# Side-chain replacements in a nanobody against a DUF5818 protein

The target is a DUF5818 domain-containing protein from Sphingosinicella.

Target sequence: MARRVTDTGLLLRSETGLVLRRDDGGTWQLDAPRSAEALVGRRVRITAWRTGFDRLSVADVTPG

Starting nanobody, numbered sequentially: QVQLVESGGGLVQAGGSLRLSCAASGSIPNVIQEGWYRQAPGKQRELVATISSNGRTDYADSVKGRFTISRDNAKNTVYLQMNSLKPEDTAVYYCRHLILDGVTIFLYWGQGTQVTVSS

Co-folded model of the target and the binder:
């Protein structure tokens, strides 16, 4: 069962896609809309569904 | 140039223990996460445990309570202590480091070490 996650951190790029470096020290691998690429390098807030151990399917990404 | 070398794998009976090591050649700047992955024949590679630069650890449910990830920064080495091993833990175990340069994360993988747990 996928769980709803809201989290914040620094949005980064990797060779496998987007990654959130969480404020608490962890990371999320993101399946995110292509529009989220514009926010790379920015602190963001995400709303997502957890789809794996370290993976999220992102519904929303906003600065902040 | 960074190289990661795993060691400590082998054959062990169910219920036994192994300690895996992942040594890095030299100091690696801006490592934000080290981790262990495993892949059994015919299965997808799966994340087992991670440790962040601030020491936060996370574990897959299948290993929680049995495996412990740790780091010795003086030796540039990450360990995976595996206790109460089960046949389903049989896999090639890989270490991985995430290194941040600018806004880009680079992934560095080791060569893997075989762990075989006999029933």
């Amino acid at each position: 069962m996928a769980r709803r996650v809201t989290d914040t951190g620094l949005l980064l790029r990797s060779e496998t896609g987007l990654v959130l470096r969480r404020d608490d020290g962890g990371t999320w691998q993101l399946d995110a809309p292509r529009s989220a690429e514009a926010l790379v390098g920015r602190r963001v807030r995400i709303t997502a569904w957890r789809t794996g151990f370290d993976r999220l399917s992102v519904a929303d990404v906003t600065p902040g | 140039q960074v190289q990661l070398v795993e060691s400590g794998g082998g054959l062990v009976q169910a219920g036994g223990s192994l300690r895996l090591s992942c040594a890095a050649s030299g100091s690696i700047p801006n490592v934000i996460q080290e981790g262990w992955y495993r892949q059994a024949p015919g299965k997808q590679r799966e994340l087992v445990a991670t440790i962040s630069s601030n020491g936060r650890t996370d574990y897959a449910d299948s290993v929680k309570g049995r495996f412990t990830i740790s780091r010795d920064n003086a030796k540039n080495t990450v360990y995976l202590q595996m206790n109460s091993l089960k046949p389903e833990d049989t896999a090639v175990y890989y270490c991985r480091h995430l290194i941040l340069d600018g806004v880009t994360i680079f992934l560095y993988w080791g060569q893997g070490t075989q762990v075989t747990v006999s029933s």

All structures and effects here are computed, not measured, and come from comparing predicted interfaces.

## Mutant 1

Ile105Val, in CDR3, is predicted to be harmless. Valine keeps the backbone hydrogen bonding with target Arg13 and the packing on Leu12, but falls short of Ser14 and Val19. Binder Leu107 also leaves target Glu15. The starting design remains the incumbent.

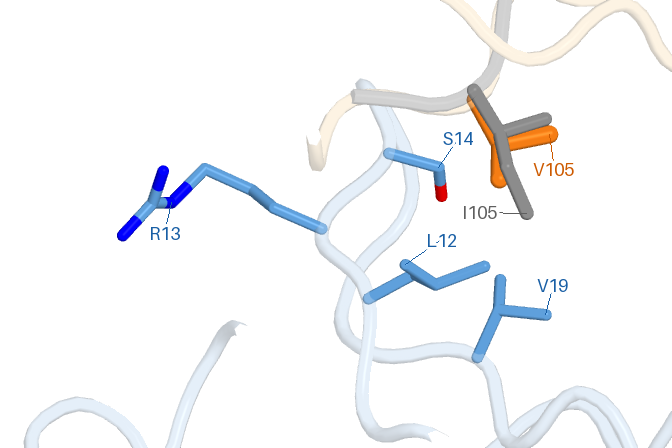
Ile105Val is shown with target Leu12, Arg13, Ser14 and Val19, the old side chain gray, the new orange and the target blue. Dashes in these pictures mark polar contacts in a single prediction; only those that persist from model to model count as bonds in the text.

## Mutant 2

Tyr59Asn in CDR2 and Leu100Lys in CDR3 together bring a predicted loss and are dropped. Position 59 only grazes target Phe53 either way. Lysine still lies against target Leu12, but its charge may suit that hydrophobic neighbor poorly. Binder Leu107 loses target Glu15.

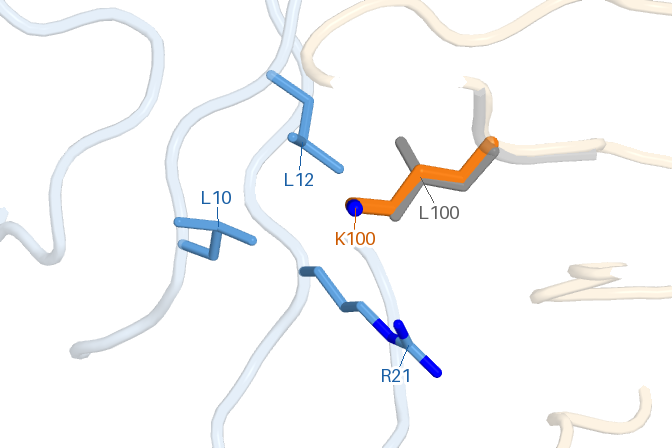
Leu100Lys is shown with target Leu10, Leu12 and Arg21.

## Mutant 3

Ser52Lys with Arg56Ile, both in CDR2, is predicted to diminish binding sharply. The model can no longer place the nanobody reliably. In the incumbent, Ser52 hydrogen-bonds to the backbone of target Gly25, and Arg56 forms a salt bridge with target Asp24. Lysine may be too long for serine's niche, and isoleucine cannot pair with a charge. Neither is kept.

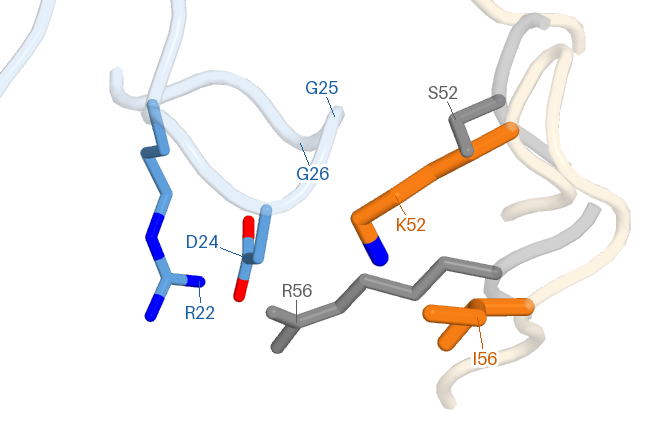
Ser52Lys and Arg56Ile are shown with target Arg22, Asp24, Gly25 and Gly26.

## Mutant 4

Leu107Phe, in CDR3, is predicted to be helpful. Leucine packs only against target Glu15, whereas the ring spreads across Ser14, Glu15 and Thr16. A broad, flat side chain apparently covers this target loop better. This mutant becomes the incumbent.

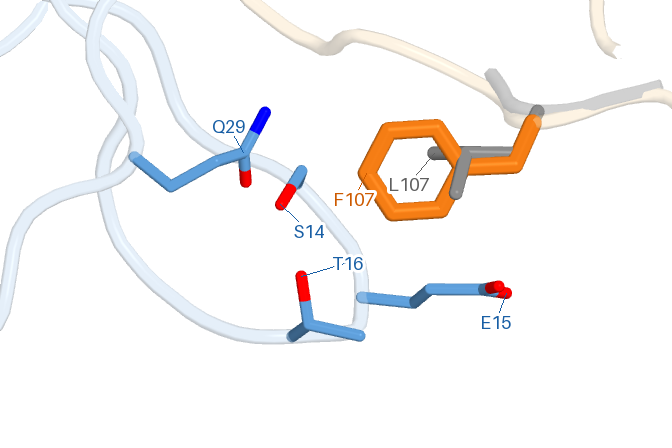
Leu107Phe is shown with target Ser14, Glu15, Thr16 and Gln29.

## Mutant 5

Ser53Asp in CDR2, combined with Ile105Val, yields a predicted gain, and both are carried forward. Aspartate turns a hydrogen bond with target Arg21 into a salt bridge, while valine retains target Leu12, Val19 and the Arg13 backbone. Binder Gln33 gains a bond to the backbone of target Thr27, and binder Leu98 packs on that threonine. Binder Arg56 trades target Asp24 for Gly25. Valine alone was neutral earlier, which points toward aspartate without isolating it.

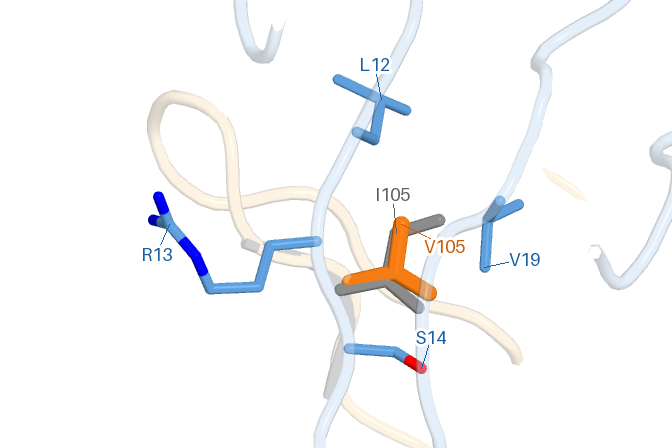
Ile105Val is shown with target Leu12, Arg13, Ser14 and Val19.

## Mutant 6

Ile32His in CDR1, paired with Tyr59Trp, is predicted to be very harmful. Histidine rests on target Arg21 as isoleucine does, and tryptophan remains marginal to target Phe53. Binder Arg56 regains target Asp24 and Ser52 bonds to the target's Gly25 backbone, but Gln33 loses the target's Thr27 backbone and Phe107 leaves target Glu15. The larger rings may shift the fit. The incumbent stands.

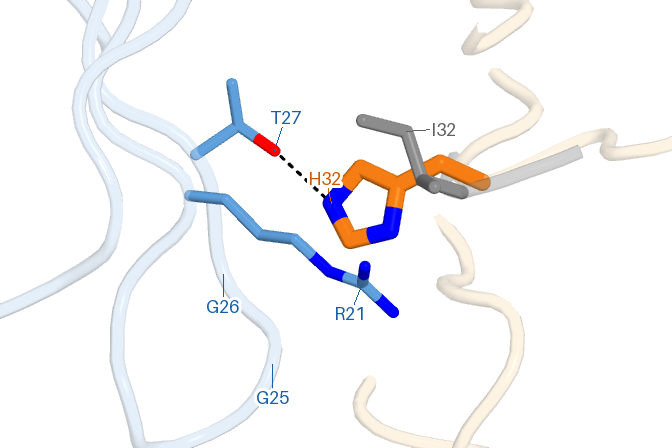
Ile32His is shown with target Arg21, Gly25, Gly26 and Thr27.

## Mutant 7

Pro29Phe and Gln33Glu, both in CDR1, leave predicted binding about level and are not adopted. Position 29 has no lasting contact with the target. Glutamate, similar in shape to glutamine, preserves the packing and hydrogen bonds at target Thr27. Binder Phe107 exchanges target Glu15 for Gln29.

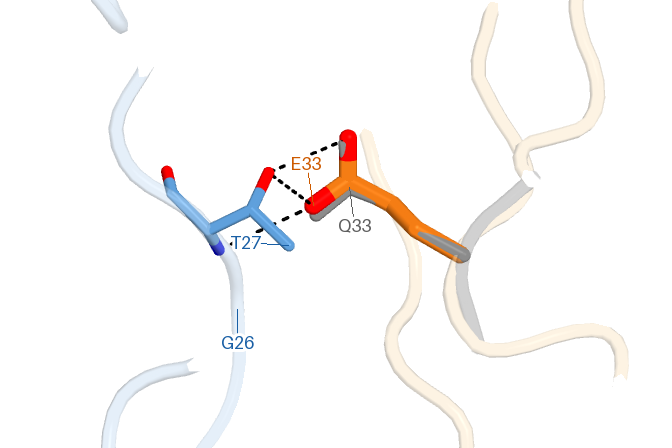
Gln33Glu is shown with target Gly26 and Thr27.

## Mutant 8

A large predicted loss follows Ser52Arg with Asp58Lys in CDR2, so both are discarded. Arg52 reaches target Asp24 and Gly26 as well as Gly25, and Lys58 maintains the packing on target Phe53. However, both put positive charge near target Arg22, and binder Gln33 loses the backbone of target Thr27. Repulsion and crowding plausibly outweigh the new salt bridges, from Arg52 to target Asp24 and from binder Arg96 to target Asp54.

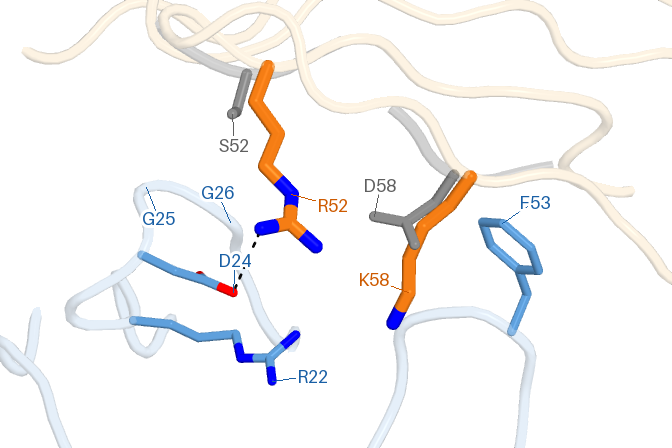
Ser52Arg and Asp58Lys are shown with target Arg22, Asp24, Gly25, Gly26 and Phe53.

## Mutant 9

Asn54Ser in CDR2 and Arg96Tyr in CDR3 are jointly predicted to diminish binding. Asparagine hydrogen-bonds to the backbone of target Asp24, which the shorter serine only brushes. Tyrosine gives up arginine's faint contact with target Asp54, and binder Phe107 slips off target Ser14 and Glu15. Either replacement could be responsible, and neither is retained.

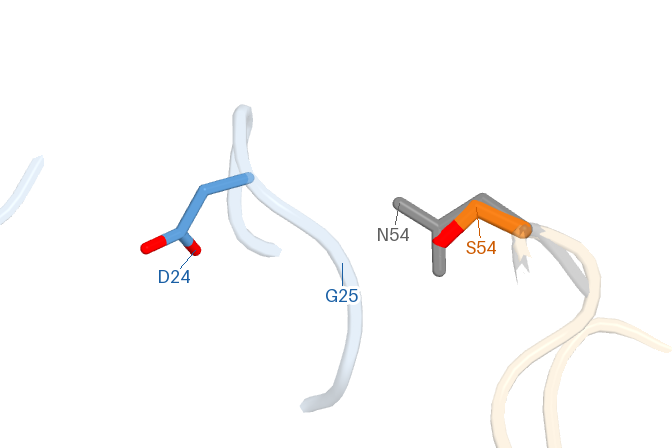
Asn54Ser is shown with target Asp24 and Gly25.

## Mutant 10

Pro29Asp in CDR1 with Leu98Trp in CDR3 is predicted to boost binding, making this the new incumbent. The contacts offer little explanation. Position 29 still makes no stable contact, and tryptophan touches target Thr27 less than leucine does. Binder Gln33 adds packing on target Gly26, so the benefit may be indirect.

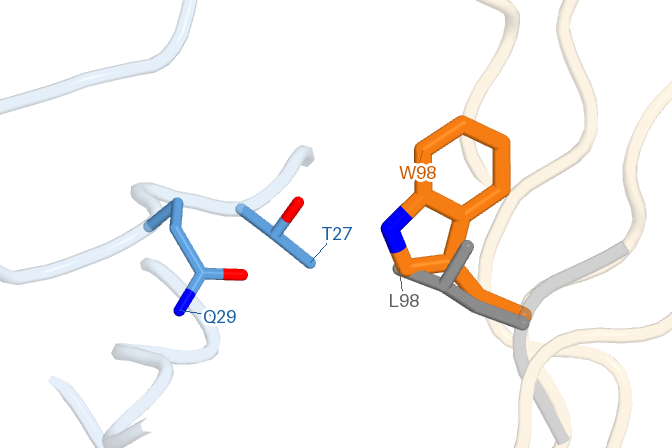
Leu98Trp is shown with target Thr27 and Gln29.

## Mutant 11

Tyr59Phe is predicted to make no real difference. Both rings sit at the fringe of target Phe53, so the hydroxyl seems dispensable. The incumbent keeps tyrosine.

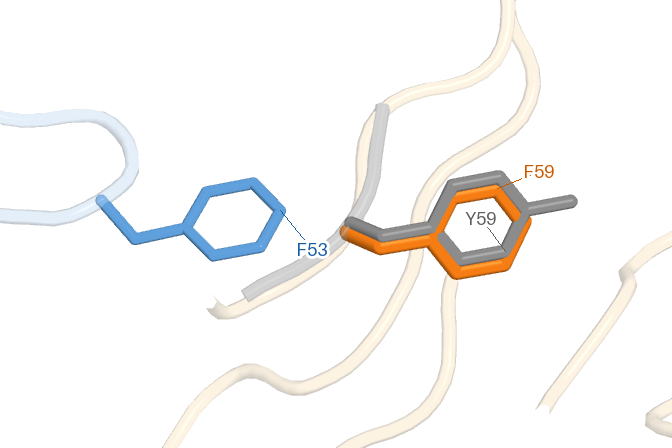
Tyr59Phe is shown with target Phe53.

## Mutant 12

Tyr59Phe together with Phe107Tyr is predicted to be harmless, and the incumbent is unchanged. Position 59 stays peripheral. Tyr107 keeps the ring's packing and adds hydrogen bonds to target Ser14, Thr16 and Gln29, with no evident benefit.

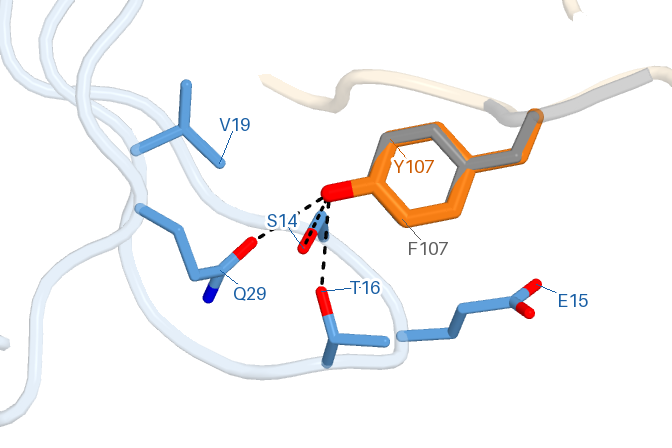
Phe107Tyr is shown with target Ser14, Glu15, Thr16, Val19 and Gln29.

## Mutant 13

Arg56Gly with Tyr59Ala has a neutral predicted effect and is not taken forward. Glycine gives up the packing on target Gly25 but also removes a positive charge near target Arg22, and these effects may cancel. Alanine, like tyrosine, scarcely meets target Phe53.

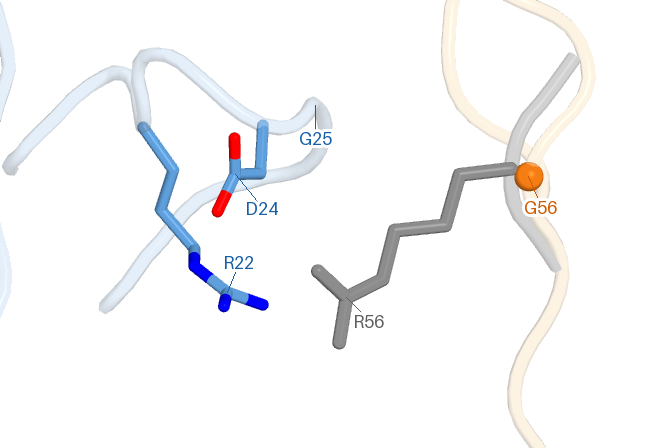
Arg56Gly is shown with target Arg22, Asp24 and Gly25.

## Mutant 14

Phe107Tyr alone neither boosts nor diminishes predicted binding. The hydrogen bonds to target Ser14, Thr16 and Gln29 reappear, but may only repay the cost of displacing water from these polar groups. Phenylalanine stays.

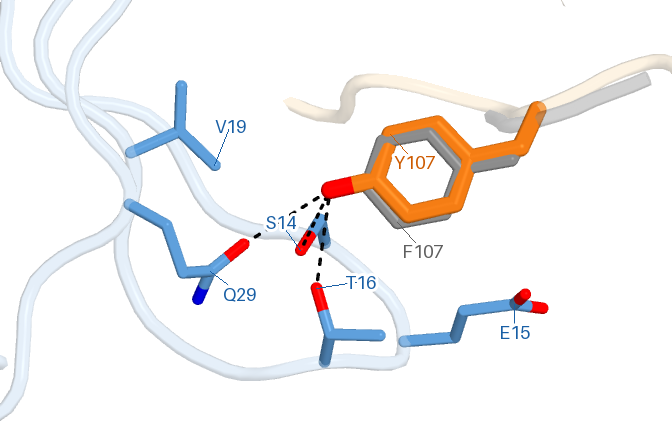
Phe107Tyr is shown with target Ser14, Glu15, Thr16, Val19 and Gln29.

## Mutant 15

Val105Phe is predicted to be strongly harmful and is rejected. The ring keeps valine's contacts and extends to target Ser14 and Thr27, while binder Val103 gains target Leu12. Yet binder Gln33 stops packing on target Thr27, and Phe107 loses target Thr16. A site that accepts valine or isoleucine seems to fit phenylalanine only by displacing its neighbors.

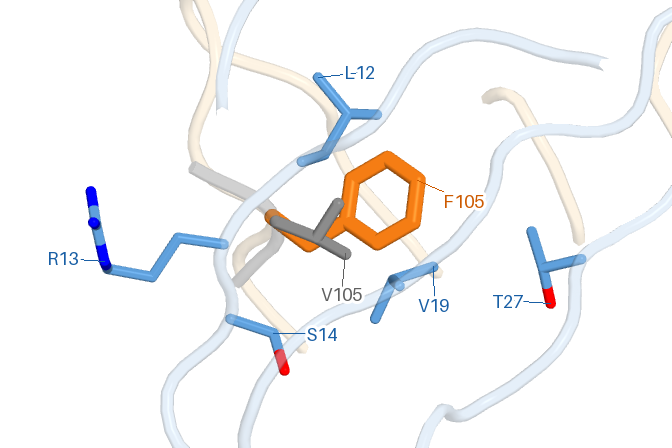
Val105Phe is shown with target Leu12, Arg13, Ser14, Val19 and Thr27.

## Mutant 16

Asp53Ser with Phe107Tyr gives neither a predicted gain nor a loss, so the incumbent holds. Serine returns to hydrogen bonding with target Arg21, and tyrosine behaves as before. Since tyrosine alone is neutral, the salt bridge appears unnecessary in this background, which cautions against crediting it with the gain in mutant 5.

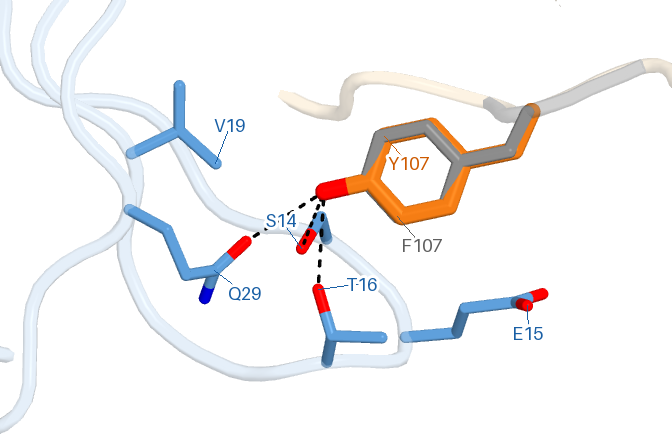
Phe107Tyr is shown with target Ser14, Glu15, Thr16, Val19 and Gln29.

## Mutant 17

Leu100Val is predicted to be harmless. Valine still packs against target Leu12, suggesting that a smaller hydrophobic group suffices. The incumbent retains leucine.

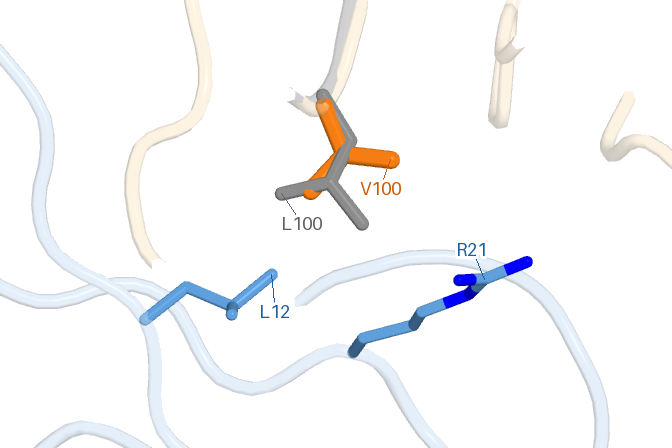
Leu100Val is shown with target Leu12 and Arg21.

## Mutant 18

Ser52Trp plus Asp58Ser produces a steep predicted loss and is set aside. Tryptophan lies on target Gly26 instead of Gly25, and Ser58 all but loses target Phe53. Binder Arg56 gains a bond to the backbone of target Asp24, but Gln33 forfeits its packing on target Gly26 and Thr27 and its bond to the latter's backbone. Bulk at position 52 may be pushing it away.

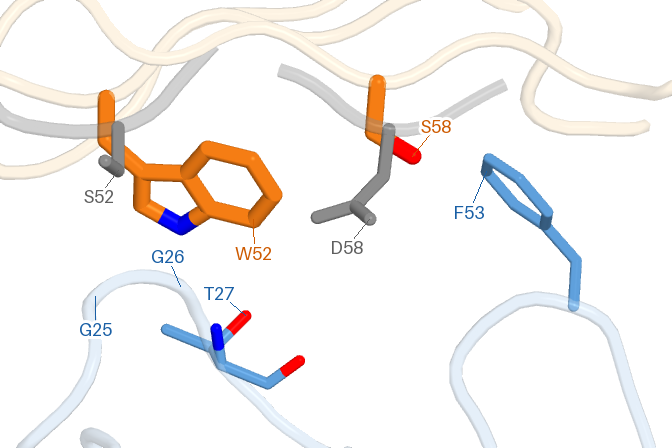
Ser52Trp and Asp58Ser are shown with target Gly25, Gly26, Thr27 and Phe53.

## Mutant 19

Ile32Arg with Val105Thr is predicted to diminish binding severely. No dependable binding arrangement emerges, so any explanation rests on the old contacts. Arginine would face the like charge of target Arg21, and threonine would put a hydroxyl against hydrophobic target Leu12 and Val19. Neither is kept.

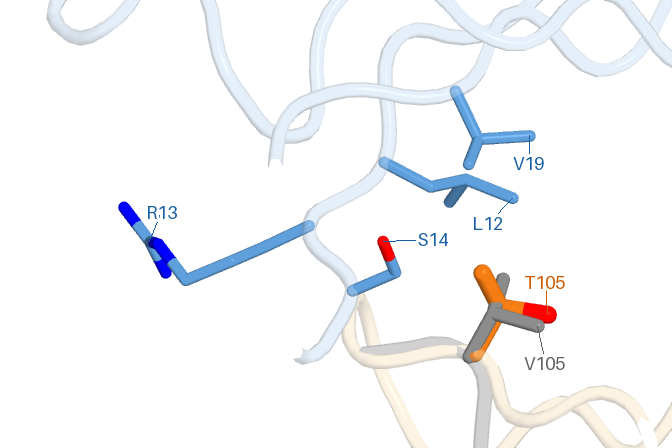
Val105Thr is shown with target Leu12, Arg13, Ser14 and Val19.

## What this target wants

The best design is mutant 10, carrying Pro29Asp, Ser53Asp, Leu98Trp, Ile105Val and Leu107Phe. Its interface is modelled with confidence, and its predicted binding is far better than the starting design's.

Final sequence: QVQLVESGGGLVQAGGSLRLSCAASGSIDNVIQEGWYRQAPGKQRELVATISDNGRTDYADSVKGRFTISRDNAKNTVYLQMNSLKPEDTAVYYCRHWILDGVTVFFYWGQGTQVTVSS

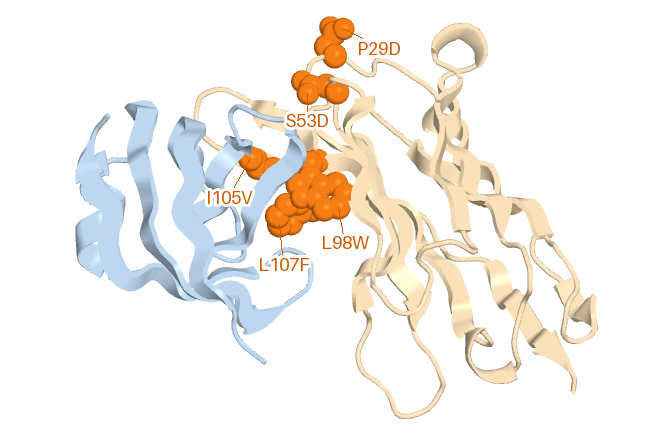
The final complex is shown with the target pale blue, the binder pale orange and the replaced side chains as orange spheres.

The predictions favor a CDR3 whose backbone pairs with target Arg13 through positions 103 and 105. Position 105 suits valine or isoleucine against target Leu12 and Val19, position 100 leucine or valine against Leu12, and position 107 phenylalanine or tyrosine across target Ser14 to Thr16.

In CDR1 and CDR2, they favor isoleucine at 32 and aspartate or serine at 53 beside target Arg21, and glutamine or glutamate at 33 on target Thr27. Small Ser52 fits against target Gly25, Asn54 reaches the target's Asp24 backbone, and binder Leu47, Asp58 and Ala60 pack on target Phe53. Arg56 and Tyr59 appear dispensable, while the joint benefit of Asp29 and Trp98 is unexplained.

The clearest thing to avoid is phenylalanine's bulk at 105. Paired replacements also argue, less directly, against large side chains at 52, histidine or arginine at 32, lysine at 100, threonine at 105 and added positive charge near target Arg22.